Designing a minibinder for a Fis family transcriptional regulator

The target is a Fis family transcriptional regulator from Pseudoalteromonas.

Target sequence: MTKTQKQFDKVLRVNLTRACEEIKDELSEFSWLTHEIDLSKPTTSLKLSCYFKDQLALEQATKNQDTQLVKNIISKKLASIDLTVKKFIFSADNI

Starting binder sequence: MEELIEYMKEVAEEYLKKYPDGKVIVFEIDNAVFAMIEDKDGHYIFLNVAYKDKNNNARVSGVGPGRFSSKEKVERLIEELRKVVKEHQ

All structures and binding effects described here come from computation rather than measurement.

True or false: V60M weakens the binding of the starting binder, our first working design.

Prediction: False; computed binding barely shifts. On binder strand 4, methionine trades valine's contact with target Asp9 for target Met1, while keeping the packing on target Leu39 and the backbone hydrogen bond to target Ile37. Val60 stays.

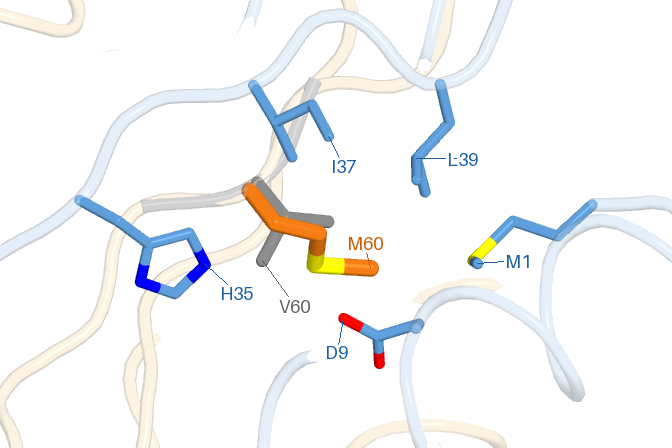
V60M, with the old side chain in gray, the new one in orange, and target Met1, Asp9, Ile37 and Leu39 in blue. Dashes in these pictures mark polar contacts in a single prediction; the description keeps to bonds found in a majority of the models.

Would V11W help or hurt the interaction with the target?

Prediction: It is expected to hurt. In binder helix 1, valine rests against target Arg13, and tryptophan reaches target Lys10 as well. The added contact does not explain the loss, though the ring may be too bulky here. Val11 stays.

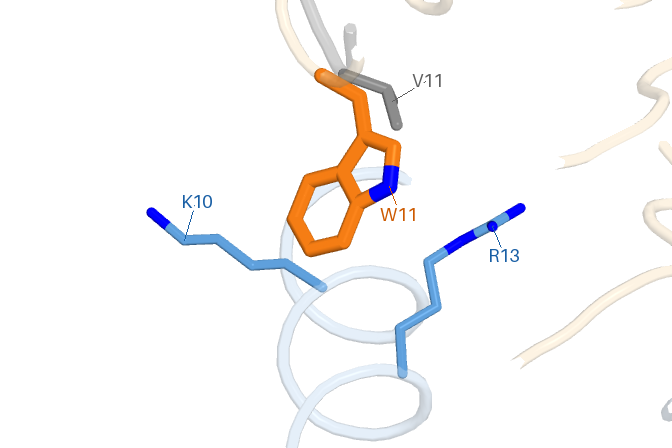
V11W beside target Lys10 and Arg13.

Do V60E and V63F together tend to improve or spoil binding?

Prediction: They seem to do neither. Binder Glu60 hydrogen-bonds to target His35 but puts a negative charge near target Asp9. In the following loop, binder Phe63 adds packing on target Leu33, while binder Gly64 loses its backbone bond to that residue. Gains and losses may cancel, and neither substitution is kept.

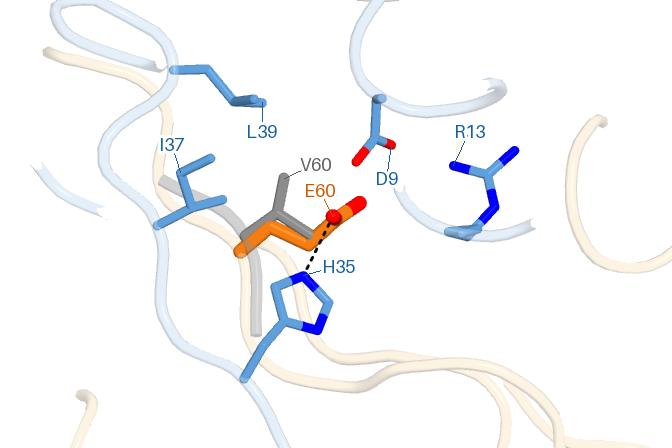
V60E among target Asp9, His35, Ile37 and Leu39.

What verdict would you give R59I for binding the target?

Prediction: Unfavourable; modelled binding goes down. Arg59, on binder strand 4, forms salt bridges with target Glu36 and Asp38. Isoleucine touches these acidic residues but cannot complement their charge, which probably explains the drop. Arg59 stays.

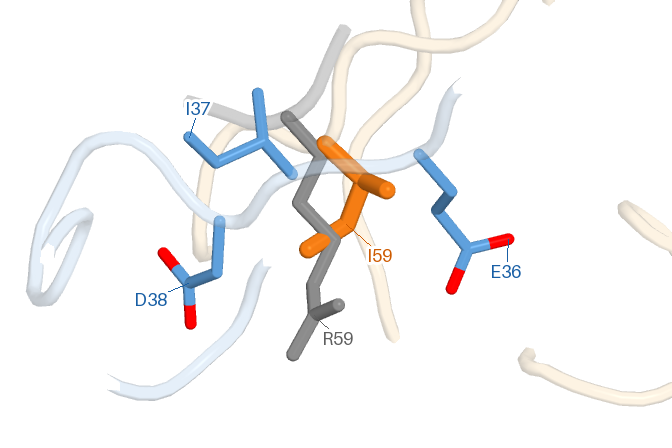
R59I facing target Glu36, Ile37 and Asp38.

Does combining Y7R with K73M compromise recognition of the target?

Prediction: Yes, predicted recognition suffers badly. Tyr7 in binder helix 1 lies against target Met1, Lys6 and Asp9 and hydrogen-bonds to Asp9 and Arg13, while Lys73 in binder helix 2 touches target Ile95. The altered binder cannot be placed reliably on the target, so its contacts are unknown. The design is dropped.

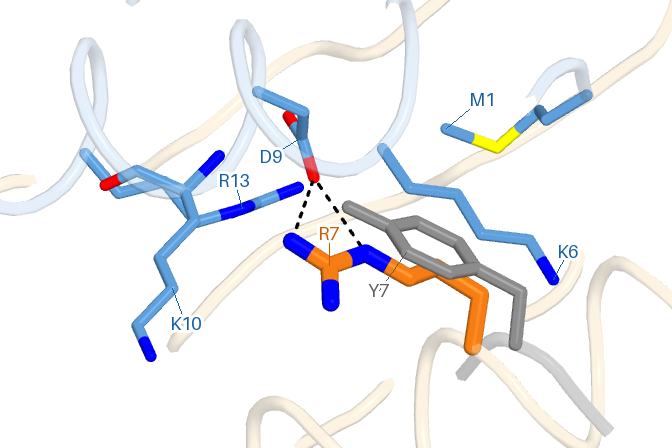
Y7R with target Met1, Lys6, Asp9 and Arg13.

Is N48M a neutral change as far as binding goes?

Prediction: No, it is computed to be beneficial. Asparagine on binder strand 3 only grazes target Asp9, Arg13 and His35, whereas methionine settles against Arg13. A longer, nonpolar side chain plausibly suits the hydrocarbon stem of that arginine. Met48 joins the working design.

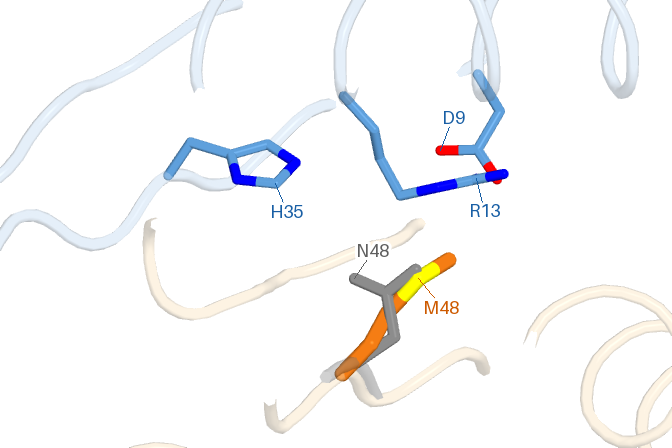
N48M near target Asp9, Arg13 and His35.

True or false: E14A with V60F makes the working design a weaker binder.

Prediction: True, it is modelled as much weaker. Alanine removes a salt bridge from binder helix 1 to target Lys10. Binder Phe60 shifts its packing from target Asp9 to Met1, and binder Leu4 loses contact with that methionine. The missing charge, crowding by the ring, or both could be responsible. Neither substitution is kept.

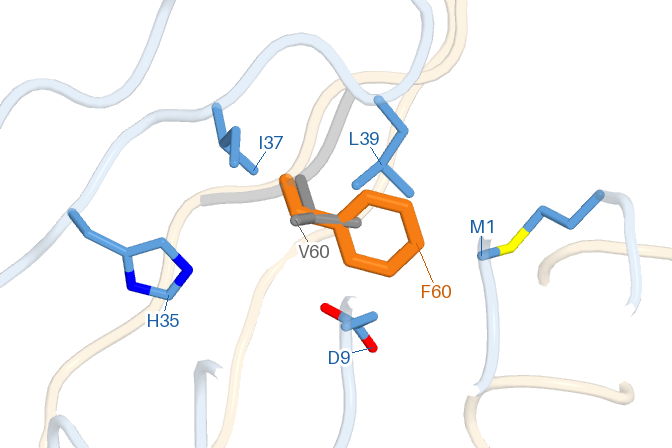
V60F among target Met1, Asp9, Ile37 and Leu39.

Would V11N together with D53K help or hurt the interaction?

Prediction: The pair is expected to hurt greatly. Asp53 on binder strand 3 sits near target Asp38, so reversing its charge looks sensible, while asparagine puts a polar group where binder Val11 meets target Arg13. No dependable bound arrangement emerges to show which matters, and the design is discarded.

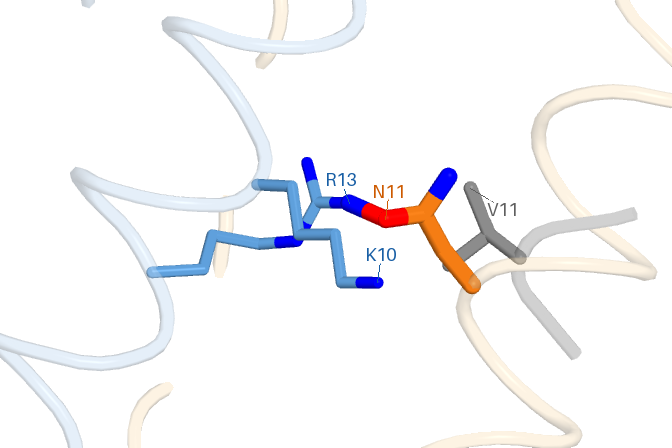
V11N with target Lys10 and Arg13.

Can you tell whether V11I tends to improve or spoil binding?

Prediction: It tends to spoil computed binding. Isoleucine touches target Arg13 just as valine does, but binder Tyr7 loses its hydrogen bond to that arginine and binder Tyr15 now leans on it. Even a little extra bulk may disturb this spot, consistent with the tryptophan result. Val11 stays.

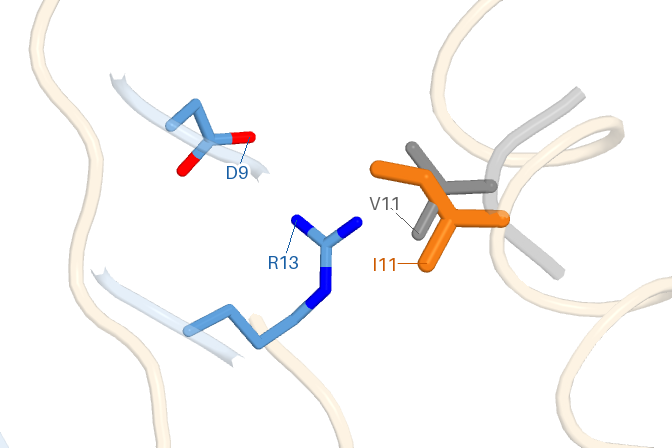
V11I beside target Asp9 and Arg13.

What verdict would you give R59K combined with P65Y?

Prediction: Strongly unfavourable; modelled binding falls sharply. In the binder loop, tyrosine keeps proline's contacts with target Thr17 and Cys20, adds Arg13, Leu16 and Leu33, and hydrogen-bonds to target His35 in place of a backbone bond to Lys24. Binder Lys59, although positive, loses the salt bridges to target Glu36 and Asp38. That loss may outweigh the new packing, or the ring may itself fit poorly. Neither is kept.

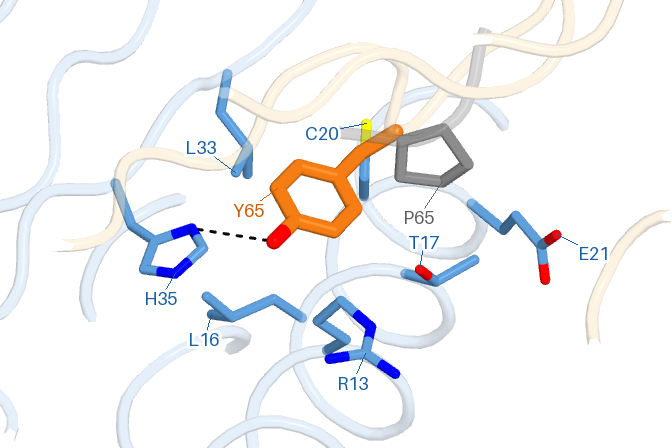
P65Y among target Arg13, Leu16, Thr17, Cys20, Leu33 and His35.

Do E3K and Y15L compromise recognition of the target?

Prediction: No, predicted recognition is essentially unaffected. In binder helix 1, Glu3 bonds to the backbone of target Met1 and Tyr15 brushes target Arg13 and Thr17; neither replacement holds a lasting contact. The bond from binder Tyr7 to target Arg13 also goes, so these interactions seem dispensable here. The working design is unchanged.

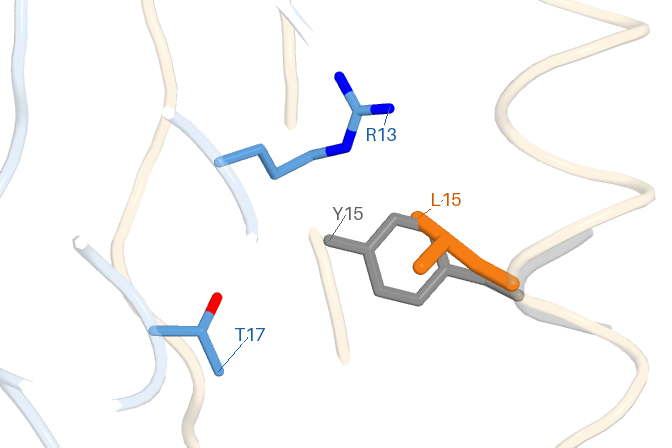
Y15L near target Arg13 and Thr17.

Is G66R with L81M a neutral change for binding?

Prediction: No, the computed benefit is large. Where glycine made no lasting contact, Arg66 on binder strand 5 lies against target Trp32 and forms a salt bridge with target Asp93. The neighbouring binder loop also adjusts, with Val63 reaching target Leu33 and Gly64 bonding to target Thr17, as Pro65 leaves target Cys20 and Lys24. Position 81 in binder helix 2 has no persistent target contact before or after, so arginine is the likelier contributor, but no design separates them. Both enter the working design.

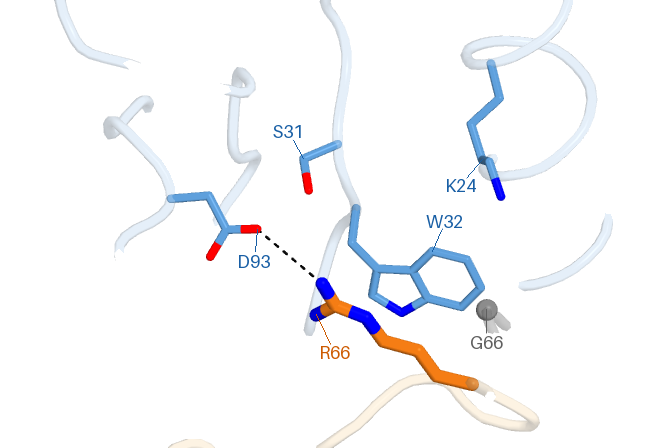
G66R near target Lys24, Ser31, Trp32 and Asp93.

True or false: R59I weakens binding when made in this new working design.

Prediction: True, predicted binding becomes far weaker. Isoleucine again replaces the salt bridges to target Glu36 and Asp38 with simple packing, and a new bridge from binder Glu10 to target Lys6 does not compensate. The repeated result suggests that charge pairing matters here. Arg59 stays.

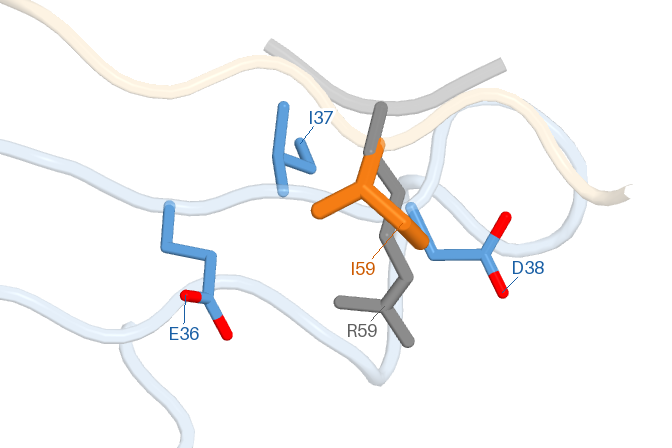
R59I alongside target Glu36, Ile37 and Asp38.

Would Y7A help or hurt the interaction with the target?

Prediction: It is expected to hurt a great deal. Alanine still touches target Met1 and Lys6, but loses the packing on Asp9 and the hydrogen bonds to Asp9 and Arg13. Tyrosine probably suits this patch because its ring spans the surface and carries a hydroxyl to the charged groups. Binder Tyr7 stays.

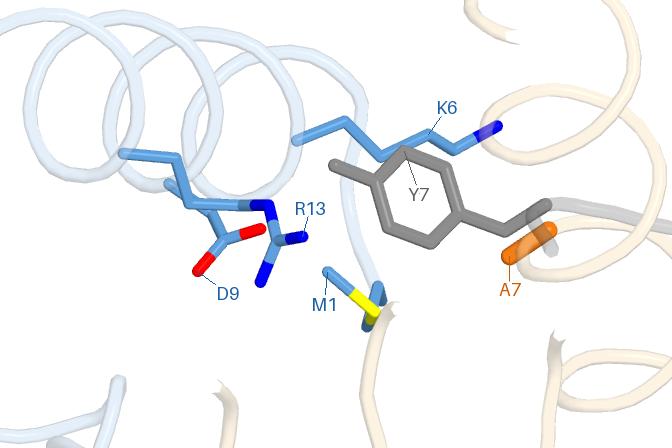
Y7A facing target Met1, Lys6, Asp9 and Arg13.

Would you say G62S with P65T tends to improve or spoil binding?

Prediction: It tends to spoil modelled binding severely. In the binder loop, Ser62 keeps the backbone pairing with target His35 but loses glycine's additional bond to that residue. Binder Thr65, like the proline it replaces, only skims the target. Glycine's flexibility and proline's rigidity may both help shape this loop, and both are retained.

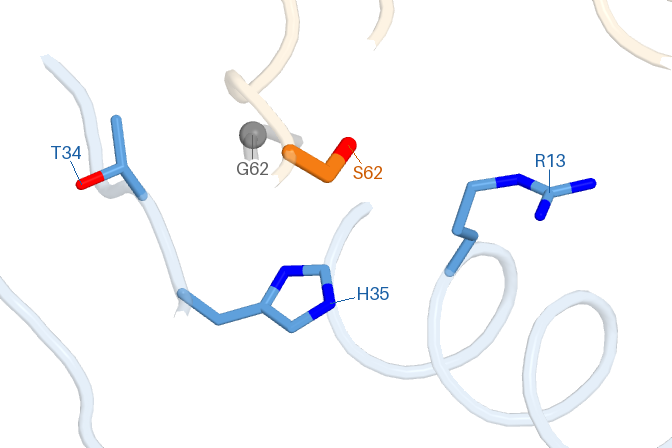
G62S near target Arg13, Thr34 and His35.

What verdict would you give E3M together with S61N?

Prediction: Unfavourable; computed binding goes down. Binder Met3 gives up the hydrogen bond to the backbone of target Met1. On binder strand 4, Asn61 still touches target Glu36 but lacks serine's bond to the backbone of target His35. Since an earlier design tolerated losing Glu3, suspicion leans toward position 61, without proof. Neither is kept.

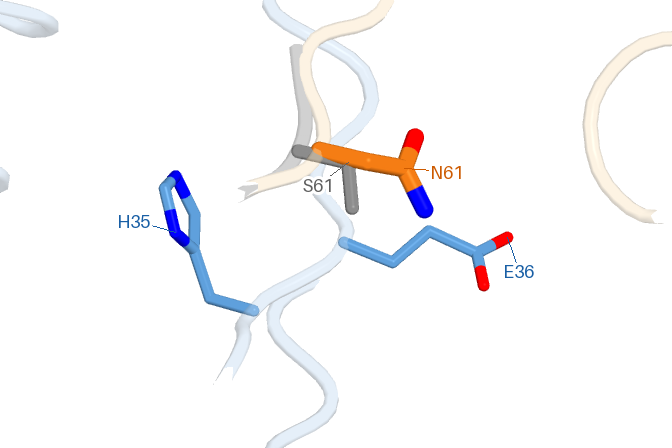
S61N beside target His35 and Glu36.

Do N57D and R59S compromise recognition of the target?

Prediction: Yes, recognition is predicted to be heavily compromised. On binder strand 4, Asp57 keeps its contact with target Ser40 and adds a hydrogen bond, but brings negative charge near target Asp38. Binder Ser59 hardly reaches the target, so arginine's salt bridges vanish. Both changes plausibly make the strand a poorer match for this acidic surface, and the design is dropped.

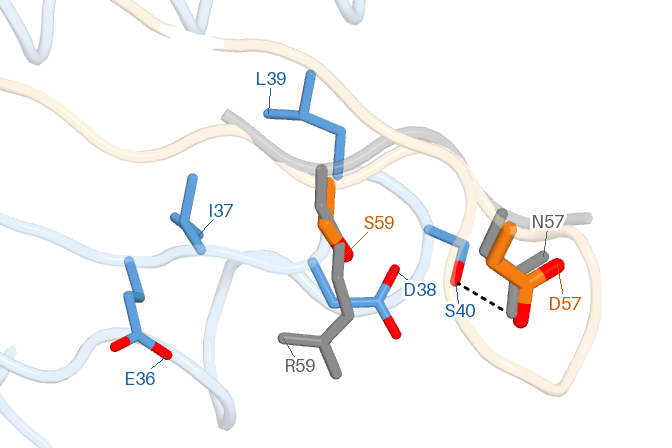
R59S and N57D opposite target Glu36, Asp38 and Ser40.

Is Y7D with Y15F neutral as far as binding goes?

Prediction: No, it is modelled as very detrimental. Binder Asp7 gains a salt bridge to target Lys6 and a bond to the backbone of target Met1, but abandons target Asp9 and Arg13. Binder Phe15 touches target Arg13 without the hydroxyl through which Tyr15 now bonds to it. The result echoes Y7A, although either substitution could contribute. Both tyrosines stay.

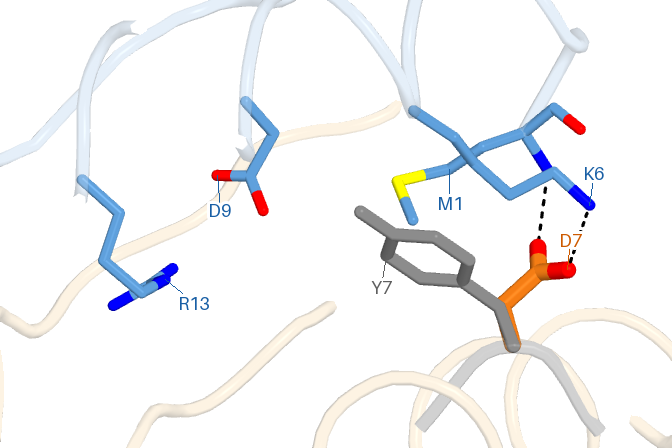
Y7D facing target Met1, Lys6, Asp9 and Arg13.

True or false: Y51K with F68W weakens binding to the target.

Prediction: True, expected binding is much weaker. On binder strand 3, lysine loses tyrosine's hydrogen bond to target Glu36 and forms no salt bridge in its place. On binder strand 5, tryptophan keeps phenylalanine's contact with target Ile95 and adds target Trp32. The lost bond or the larger ring may be the cause, and neither substitution is kept.

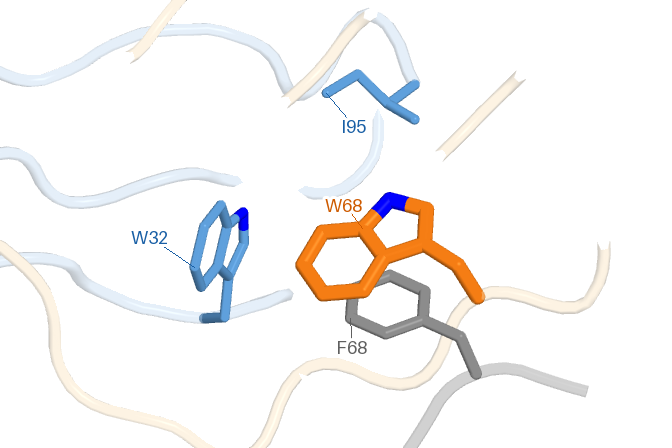
F68W beside target Trp32 and Ile95.

The best design overall carries N48M, G66R and L81M. It is predicted to bind far better than the starting binder, with a confidently modelled interface.

Final sequence: MEELIEYMKEVAEEYLKKYPDGKVIVFEIDNAVFAMIEDKDGHYIFLMVAYKDKNNNARVSGVGPRRFSSKEKVERLIEEMRKVVKEHQ

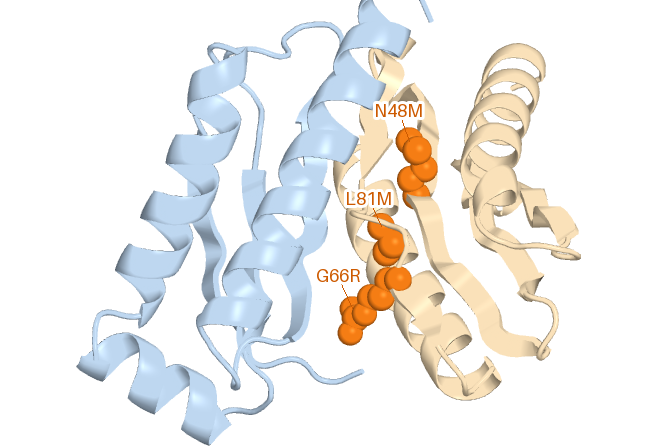
The whole final complex, with the target in pale blue, the binder in pale orange and the side chains that differ from the start as orange spheres.

The predictions favour a binder whose strand 4 and following loop pair with the target's backbone, binder Ala58, Val60 and Gly62 meeting target Leu39, Ile37 and His35. Along this edge they favour arginine at binder position 59, where its length and charge engage target Glu36 and Asp38. Binder Tyr51, Ser61 and Gly62 supply hydrogen bonds that seem worth preserving, though each was changed only alongside another residue. Position 60 is more forgiving and accepts methionine.

Around target Asp9 and Arg13, the predictions favour tyrosine at binder position 7, a compact valine at 11 and a flexible, nonpolar methionine at 48. Near target Trp32 and Asp93, they favour arginine at binder position 66, offering both packing and opposite charge, with the caution that its benefit appears only in company with Met81.

They disfavour removing binder Arg59, replacing Tyr7 and enlarging Val11. They also caution against adding bulk simply to touch more of the target: the designs with binder Trp11, Tyr65 or Trp68 all gain contacts at those positions, yet each is predicted to bind less well.